Biochemist: A glutamate on one of the target's helices meets all three CDRs of this nanobody. The target is a HAD hydrolase family protein from 16SrI.

Target sequence: MKKLFFFDIDQTLYNGKTKEIPSQTTKLLQTLVQNPNNILGIATGRSYKGLSVLKELTSLFKYFVVLNGAITWKAKNIVQQTCIPQELVIKLNCQAQKKGIIVLNVSLEEKGITQTTEPDSKSLFDNVMLQKNPIKSNLHLEKPIYKINLFHPNTSLVVDFLKDFEQLHAYYWKNGVVSLSAKQVNKAYVIQAIMKDQKTAN

Starting nanobody, numbered sequentially: QVQLVESGGGLVQPGGSLRLSCVASGFTLSGGVNNWFRQAPGKEREFVAGVLRDGTFTYYADSVKGRFTVSRDDAKNTVYLQMNSLKPEDTGVYYCKRNSYSSFGALWGQGTQVTVSS

Here is the predicted structure of the unmutated complex.
């Protein structure tokens, strides 16, 4: 009987402060894959490119549920994807800019912040994200958007802002960032679909 | 069968005005998001202005805010771009683009030339 094991990356496998995967975690993963009935998967808010922190351990995983379930990879193939409707992306970007909220739009292969009229907020956002995010003011007008990250130093401002966007699923990080995806995007739902598919594949 | 056709381009002096039209055939413009893009020779296409499905929510590139106005007439199945206070840097081919709500697939028009020169 096949067993599926799904792992999150941040604060589960990978420590963003030390920038490494603990050796005990590596040993657990390697032990699990020794049983041919065990199948490993990733379920993360990161993009596919952000999986690079797994390094050589990537080969231990069959499934990669990225962007909080917006895109699922099986090996090198996309087997599921759901973008945010462009109208909501445009409306959200325009209205967030009026309130000084940092908006990071995440497409399939690139990401970018729409504007930078708030340089202090952008600097703080980059610090909490542990990376420097480029400005790409028109990305959301030109490419499908699968996830949006919102940030403002005043967290309640983002919470209040999101009352107008209840069609979106929101994930609230401890560091004050809020990640948005289409309402039907859900890691648990996608994982359950993979479990059903895996049983029929055998 | 389905298409977007732009018109209204031309040669105009700096400070002048033009109104571009984009007429849709084979579908209704109100079923999706309508954007205007432009492209100068040797440069990439850049966003100019757009309007959402409700016909009232409009958005603009910073370079054209206050000078350009986008609108839509559902009875004529047409989206307009009113361009005022034109500058030489507004010169380029202007394209109408329509994105459907449910997919990212896009329909582009053929473009209309706008030249701002003294």
């Amino acid at each position: 009987m096949k067993k599926l094991f799904f792992f999150d990356i941040d604060q589960t496998l990978y420590n963003g402060k030390t920038k490494e995967i603990p050796s005990q975690t590596t040993k657990l993963l390697q032990t699990l894959v020794q049983n041919p009935n065990n199948i490993l998967g990733i379920a993360t808010g990161r993009s596919y490119k952000g999986l690079s922190v797994l390094k050589e351990l990537t080969s231990l995983f069959k499934y990669f549920v990225v962007l909080n379930g917006a895109i699922t990879w099986k090996a090198k193939n996309i087997v599921q994807q759901t973008c945010i409707p462009q109208e909501l992306v445009i409306k959200l970007n325009c209205q967030a800019q009026k309130k000084g909220i940092i908006v990071l739009n995440v497409s399939l292969e690139e990401k970018g912040i729409t504007q930078t009229t708030e340089p202090d907020s952008k600097s703080l956002f980059d610090n909490v994200m542990l990376q420097k995010n480029p400005i790409k003011s028109n990305l959301h007008l030109e490419k499908p958007i699968y996830k949006i990250n919102l940030f403002h130093p005043n967290t309640s401002l983002v919470v209040d802002f999101l009352k107008d966007f209840e069609q979106l699923h929101a994930y609230y990080w401890k560091n004050g960032v809020v990640s948005l995806s289409a309402k039907q995007v859900n890691k648990a739902y996608v994982i359950q679909a993979i479990m059903k598919d895996q049983k029929t594949a055998n | 069968q389905v298409q977007l056709v732009e018109s209204g381009g031309g040669l105009v002096q700096p400070g002048g005005s033009l109104r571009l039209s984009c007429v849709a055939s084979g579908f209704t413009l109100s079923g999706g998001v309508n954007n205007w893009f432009r492209q100068a020779p040797g440069k990439e296409r850049e966003f100019v202005a757009g309007v959402l499905r409700d016909g009232t929510f409009t958005y603009y590139a910073d370079s054209v805010k206050g000078r350009f106005t986008v609108s839509r007439d559902d009875a004529k199945n047409t989206v307009y771009l009113q361009m005022n206070s034109l500058k030489p840097e507004d010169t380029g081919v202007y394209y109408c683009k329509r994105n459907s709500y449910s997919s990212f697939g896009a329909l582009w028009g053929q473009g209309t030339q706008v030249t701002v020169s003294s």

Structural biologist: That is the target's Glu87. Every structure and outcome here is computed, not measured. Each round mutates the binder and is compared with the running best.

Biochemist: Does Phe57 to Ser leave predicted binding unchanged?

Structural biologist: No, it drops sharply. In CDR2, Phe57 rests against the target's Lys91 and Cys94, and with serine no reliable pose emerges. A small polar group probably cannot cover that sulfur and the lysine's hydrocarbon stem.

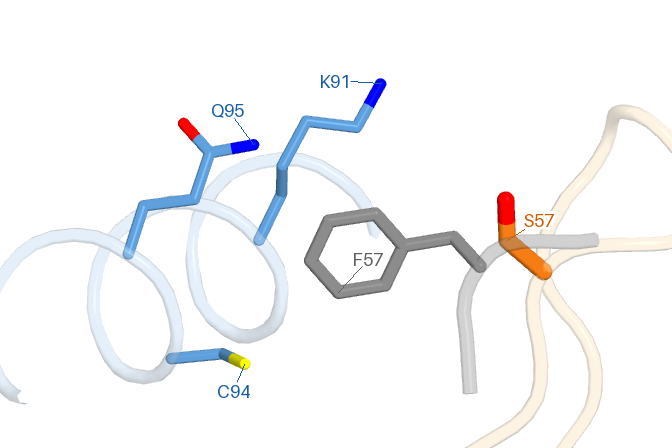
Phe57 to Ser near Lys91 and Cys94, with the old side chain gray, the new one orange and target residues blue. Throughout, dashed lines are the polar contacts of just the one model drawn; the text goes by what most predictions agree on, which may be fewer bonds.

Biochemist: With Leu52 to Ile, Arg53 to Tyr, Tyr101 to Ile and Phe104 to Tyr, is the modelled complex more or less stable?

Structural biologist: Far less stable, with no trustworthy pose. The original residues all touch the target, including Leu52 against its Glu87, Ile90 and Lys91, so blame cannot be assigned.

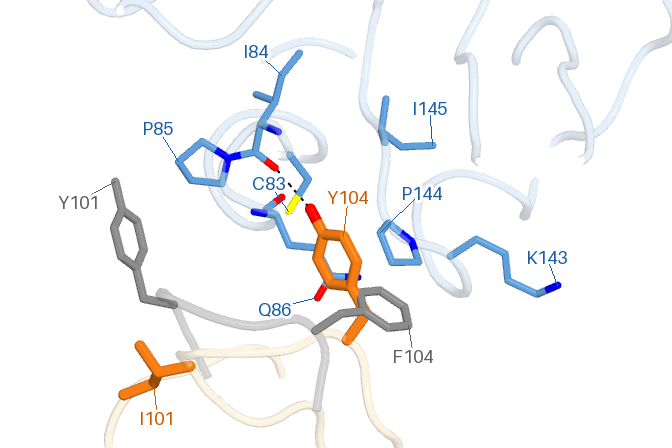
Phe104 to Tyr and Tyr101 to Ile near the target's Pro85, Gln86 and Pro144.

Biochemist: What's Arg53 to Phe likely to do to binding?

Structural biologist: Likely diminish it greatly. Arg53, in CDR2, makes a salt bridge and a backbone hydrogen bond with the target's Glu87. The variant has no dependable placement, perhaps because a nonpolar ring offers the carboxylate no partner.

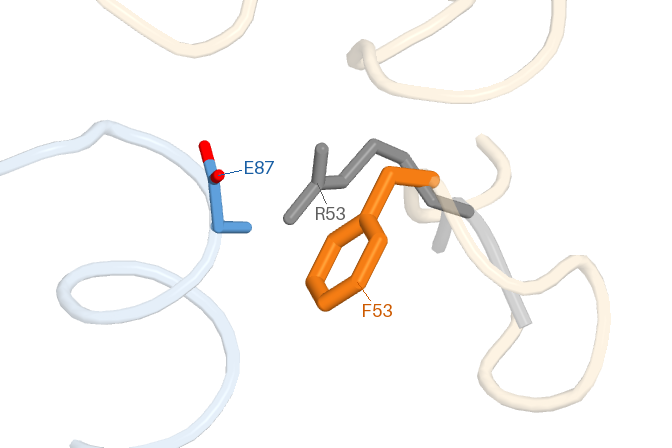
Arg53 to Phe beside the target's Glu87.

Biochemist: Would the Phe104 to Trp variant bind better or worse than the running best?

Structural biologist: Better, by prediction, so it becomes the running best. Phe104, in CDR3, lies against the target's Gln86, Glu142, Lys143 and Pro144. Tryptophan gives up Glu142, keeps the others and reaches Cys83. Its larger ring plausibly fills the space between helix and loops more fully.

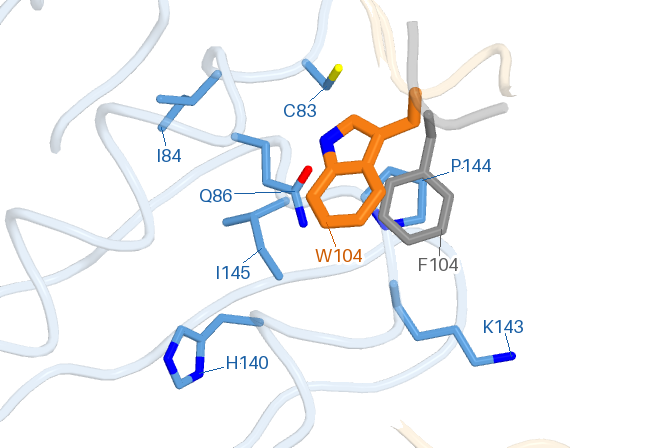
Phe104 to Trp among the target's Cys83, Gln86, Lys143 and Pro144.

Biochemist: With Leu52 to Ile, Tyr59 to Trp, Tyr101 to His and Trp104 to Tyr, does the binder become less sticky?

Structural biologist: Yes, much less in the prediction, and its position is uncertain. Similar chemistry may not substitute for shape, though no mutation is isolated.

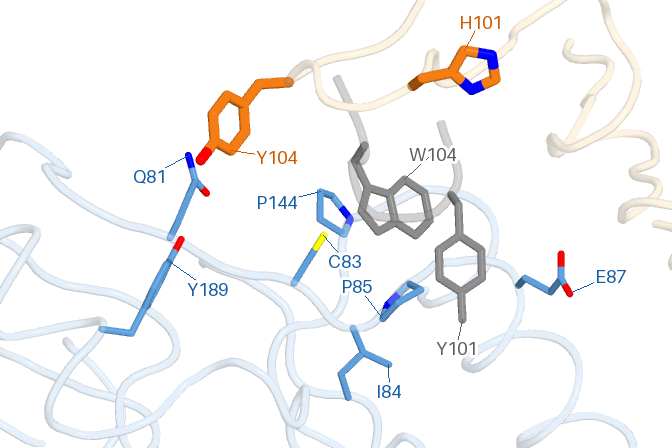
Trp104 to Tyr and Tyr101 to His, overlaid on the earlier pose, near the target's Cys83, Pro85 and Glu87.

Biochemist: Do Leu52 to Arg, Arg53 to Lys, Tyr59 to Arg and Trp104 to Gln leave computed binding unchanged?

Structural biologist: No, it falls steeply, without a credible pose. Leu52 and Tyr59 both cover the target's Ile90. Putting charges there while removing the tryptophan ring may spoil the nonpolar fit.

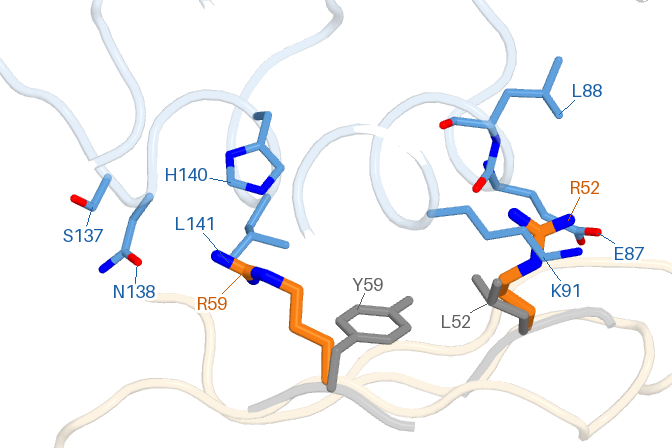
Leu52 to Arg and Tyr59 to Arg, overlaid on the earlier pose, near the target's Glu87, Lys91 and Leu141.

Biochemist: Would Leu52 to Val, Phe57 to Tyr, Tyr59 to Phe and Trp104 to Gly make the complex more or less stable?

Structural biologist: Much less stable, as modelled, with no clear docking. Glycine removes the whole ring lying against the target's Cys83 and Pro144, a plausible cause, but the CDR2 mutations could contribute.

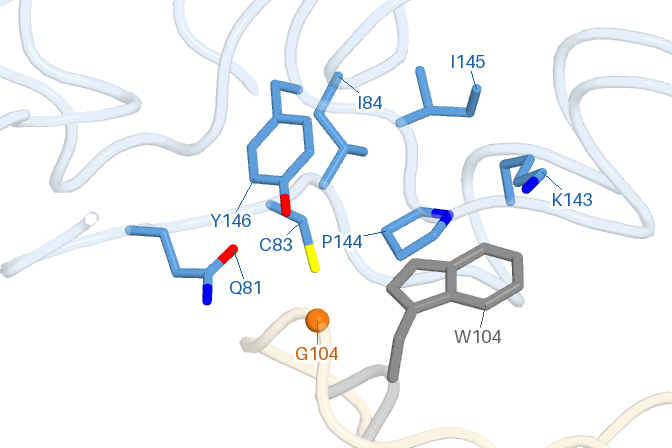
Trp104 to Gly near the target's Cys83, Lys143 and Pro144.

Biochemist: What's Tyr101 to Met likely to do?

Structural biologist: Likely diminish binding. Tyr101, in CDR3, leans on the target's Pro85 and Glu87, whereas methionine holds no lasting contact. The flexible chain seems to lose the ring's packing and supply nothing in return.

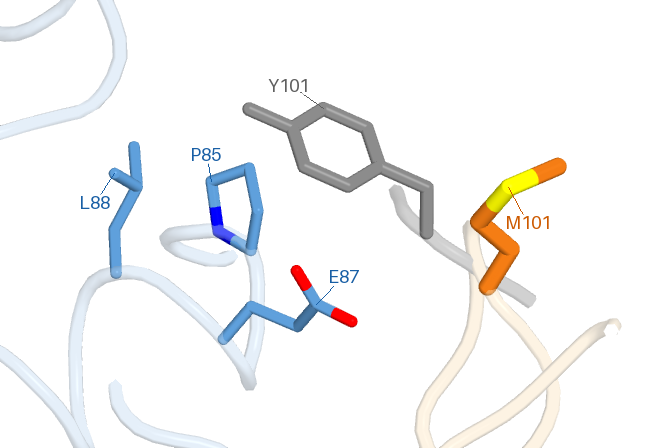
Tyr101 to Met near the target's Pro85 and Glu87.

Biochemist: Would a variant with Tyr59 to Ile, Tyr101 to Trp, Ser102 to Val and Trp104 to His bind better or worse?

Structural biologist: Far worse, by prediction, and it cannot be placed reliably. Ser102 has no persistent contact to lose, so suspicion falls on the replaced aromatics, without singling one out.

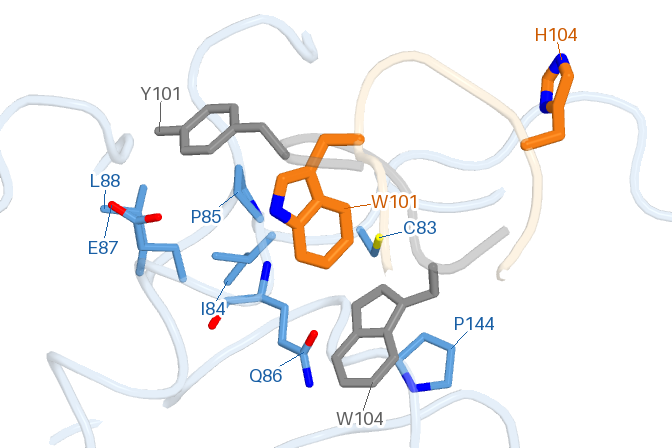
Tyr101 to Trp and Trp104 to His, overlaid on the earlier pose, near the target's Cys83, Pro85 and Glu87.

Biochemist: With Arg53 to Ser, does the binder become less sticky?

Structural biologist: No, it is predicted to be about equally sticky, and the running best keeps arginine. The salt bridge goes, but serine hydrogen-bonds to Glu87. Tyr101 loses the target's Pro85, while Trp104 gains its Val89 and Ile145. These shifts may offset each other, and the charge appears dispensable.

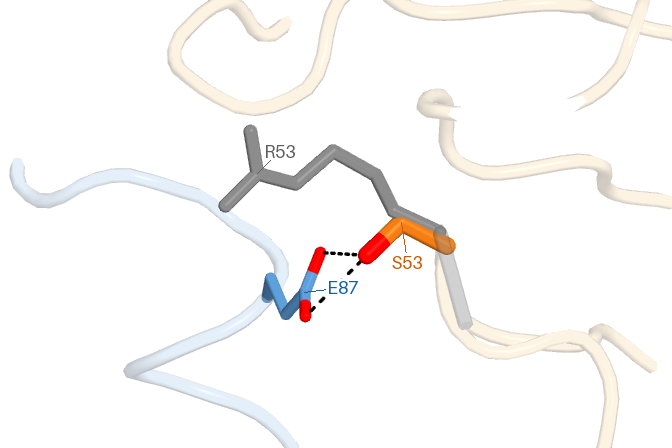
Arg53 to Ser beside the target's Glu87.

Biochemist: Does Tyr59 to Thr leave predicted binding unchanged?

Structural biologist: No, it goes down heavily. Tyr59, in CDR2, spans the target's Ile90 and Leu141, and the variant finds no convincing pose. Threonine is presumably too short to bridge those hydrophobic side chains.

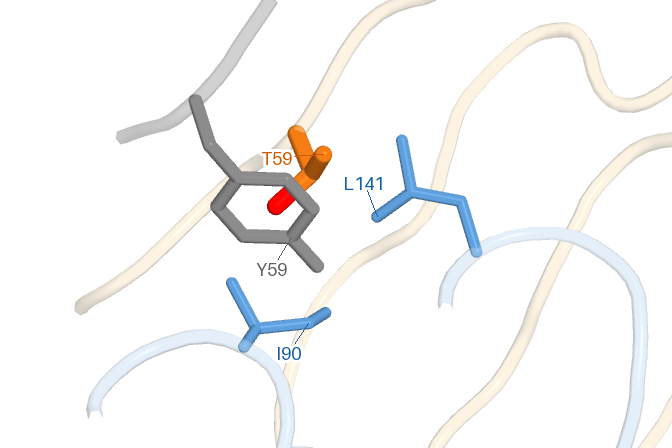
Tyr59 to Thr near the target's Ile90 and Leu141.

Biochemist: If Asn99 to Phe went in, would the complex be more or less stable?

Structural biologist: The prediction is far less stable. In the running best, Asn99 of CDR3 hydrogen-bonds to the target's Gln86. Phenylalanine cannot make that bond and may crowd the spot, although no pose is firm enough to show it.

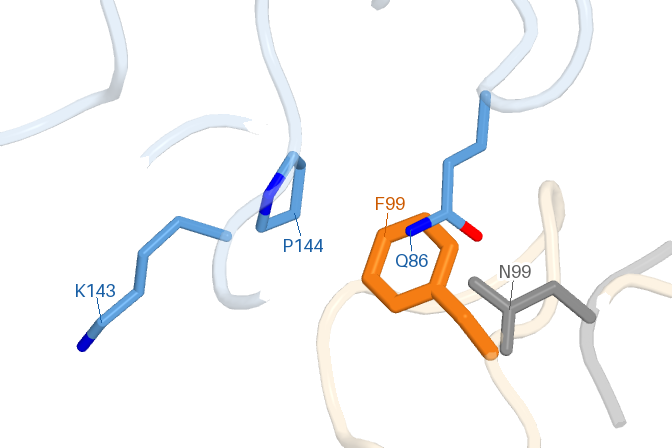
Asn99 to Phe near the target's Gln86, Lys143 and Pro144.

Biochemist: What's Arg53 to Thr likely to do to binding?

Structural biologist: Likely diminish it. Like serine, threonine trades the salt bridge for a hydrogen bond to Glu87. Here, however, Tyr101 loses that glutamate and Trp104 loses the target's Gln86. The extra methyl may shift how the binder sits.

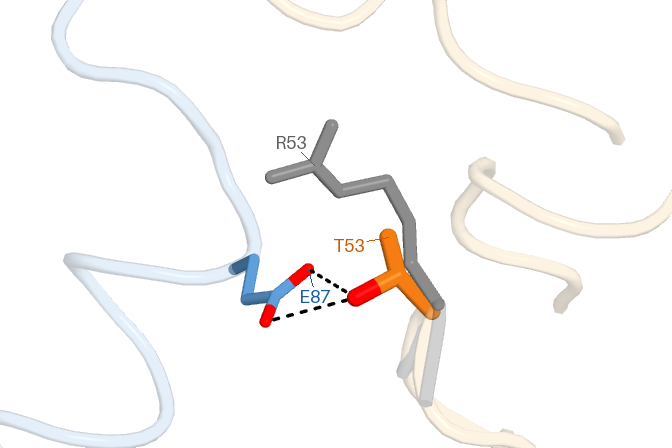
Arg53 to Thr beside the target's Glu87.

Biochemist: Would the Tyr59 to Ser variant bind better or worse than the running best?

Structural biologist: Much worse in the model, with no settled pose. As with threonine, a hydroxyl alone apparently cannot replace the ring over the target's Ile90 and Leu141.

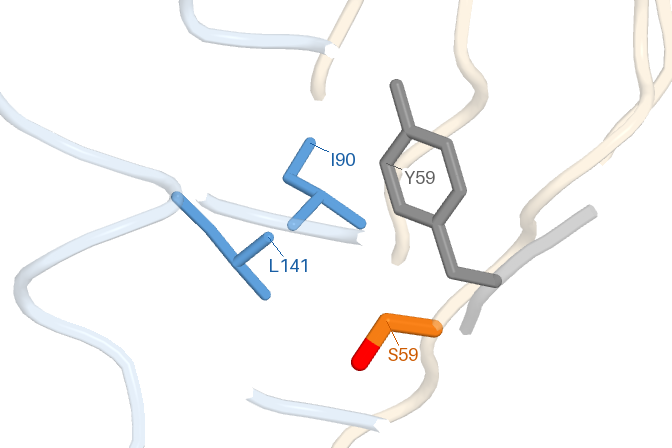
Tyr59 to Ser near the target's Ile90 and Leu141.

Biochemist: With Gly31 to Asp, Arg53 to Ser, Thr56 to Ser and Asn99 to Thr, does the binder become less sticky?

Structural biologist: Yes, markedly less by prediction, and the pose is unresolved. Ser53 is tolerated alone, and neither Gly31 nor Thr56 has a steady contact. Aspartate might repel Glu87 or distort CDR1, but the contacts don't settle it.

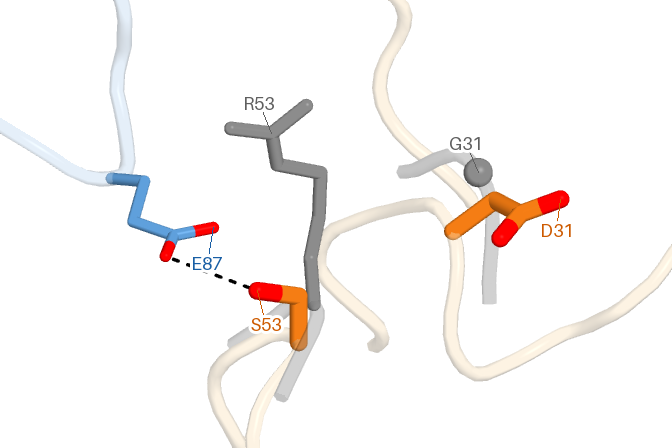
Arg53 to Ser and Gly31 to Asp, with the target's Glu87.

Biochemist: Do Phe57 to Asp, Tyr59 to Phe, Ser102 to Tyr and Trp104 to Arg leave computed binding unchanged?

Structural biologist: No, it plunges, leaving no reliable arrangement. Charged groups replace rings that cover the target's Cys94 and Cys83, which could be costly, though the effects are inseparable.

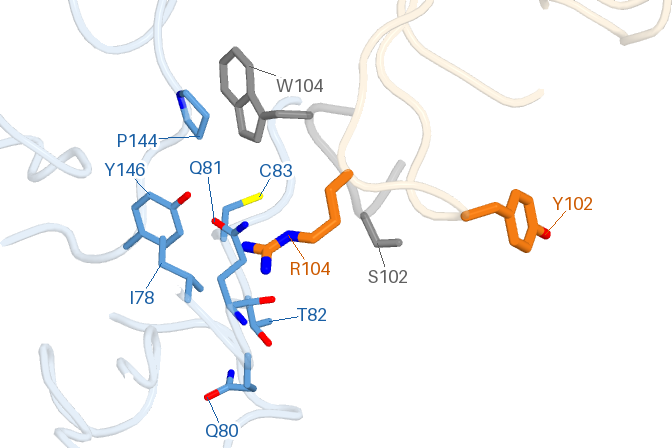
Trp104 to Arg and Ser102 to Tyr, overlaid on the earlier pose, near the target's Gln81, Cys83 and Pro144.

Biochemist: With Thr56 to Ser, Asn99 to Thr, Tyr101 to Ser and Ser102 to Tyr, is the modelled complex more or less stable?

Structural biologist: More stable, and all four join the running best. Ser101 hydrogen-bonds to the backbone of the target's Gln86 and Glu87, and also pairs backbone to backbone with Gln86. Tyr102 takes over the contact with Pro85. Thr99 touches Gln86 without the old hydrogen bond, and Ser56 makes no steady contact.

Elsewhere, Trp104 gains the target's Val89, His140 and Ile145, while the binder's Phe47 loses Glu142. Serine may cap the start of the helix and let CDR3 settle closer, but the credit belongs to the set.

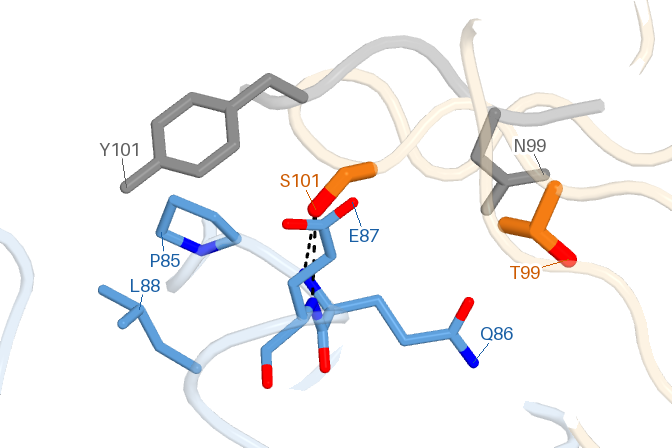
Tyr101 to Ser and Asn99 to Thr near the target's Pro85, Gln86 and Glu87.

Biochemist: What are Val33 to Glu, Tyr59 to Leu, Ser101 to Thr and Tyr102 to Phe likely to do?

Structural biologist: Likely diminish binding greatly, with no secure pose. Val33, in CDR1, touches the target's Glu87, so glutamate could bring like charges together. Threonine might also disturb Ser101's hydrogen bonds. Neither is tested alone.

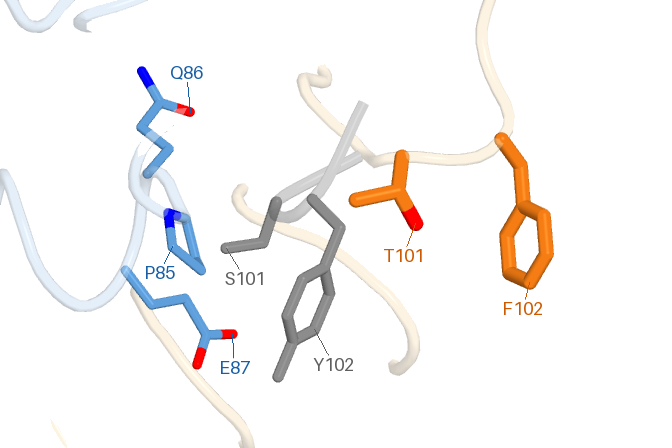
Ser101 to Thr and Tyr102 to Phe, overlaid on the earlier pose, near the target's Pro85, Gln86 and Glu87.

Biochemist: Which design comes out best overall?

Structural biologist: The one carrying Ser56, Thr99, Ser101, Tyr102 and Trp104. Its predicted binding is far better than the start's, with moderate confidence in the interface.

Final sequence: QVQLVESGGGLVQPGGSLRLSCVASGFTLSGGVNNWFRQAPGKEREFVAGVLRDGSFTYYADSVKGRFTVSRDDAKNTVYLQMNSLKPEDTGVYYCKRTSSYSWGALWGQGTQVTVSS

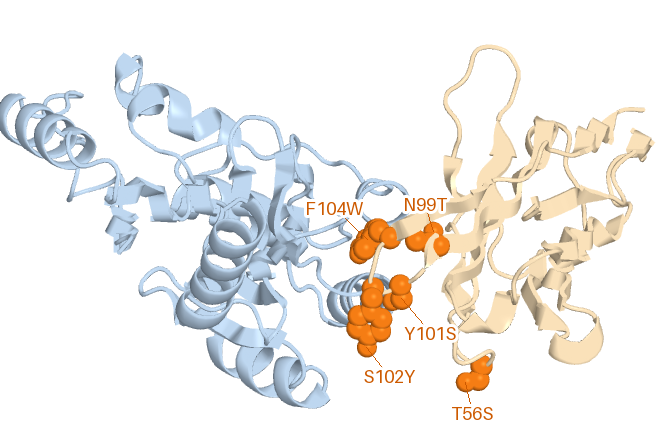
The final complex, with the target pale blue, the binder pale orange and side chains that differ from the start as orange spheres.

Biochemist: So what does this target want from a binder?

Structural biologist: The predictions favor broad nonpolar surfaces around a polar center. Tryptophan suits binder position 104, among the target's Cys83, Val89, Pro144 and Ile145. Phe57 and Tyr59 cover the helix around Ile90, Lys91 and Cys94, alongside Leu52, and framework residues Phe37 and Phe47 meet the target's Leu141.

The target's Glu87 suits arginine or serine at binder position 53. The backbone of Gln86 and Glu87 takes hydrogen bonds from Ser101, favored in combination with Thr99 and with Tyr102 over Pro85.

The predictions disfavor small polar residues at binder positions 57 and 59, phenylalanine at 53 or 99, threonine at 53 and methionine at 101. More tentatively, since the evidence comes from combined mutations, they argue against replacing Leu52 or Trp104, or adding acids near the target's Glu87.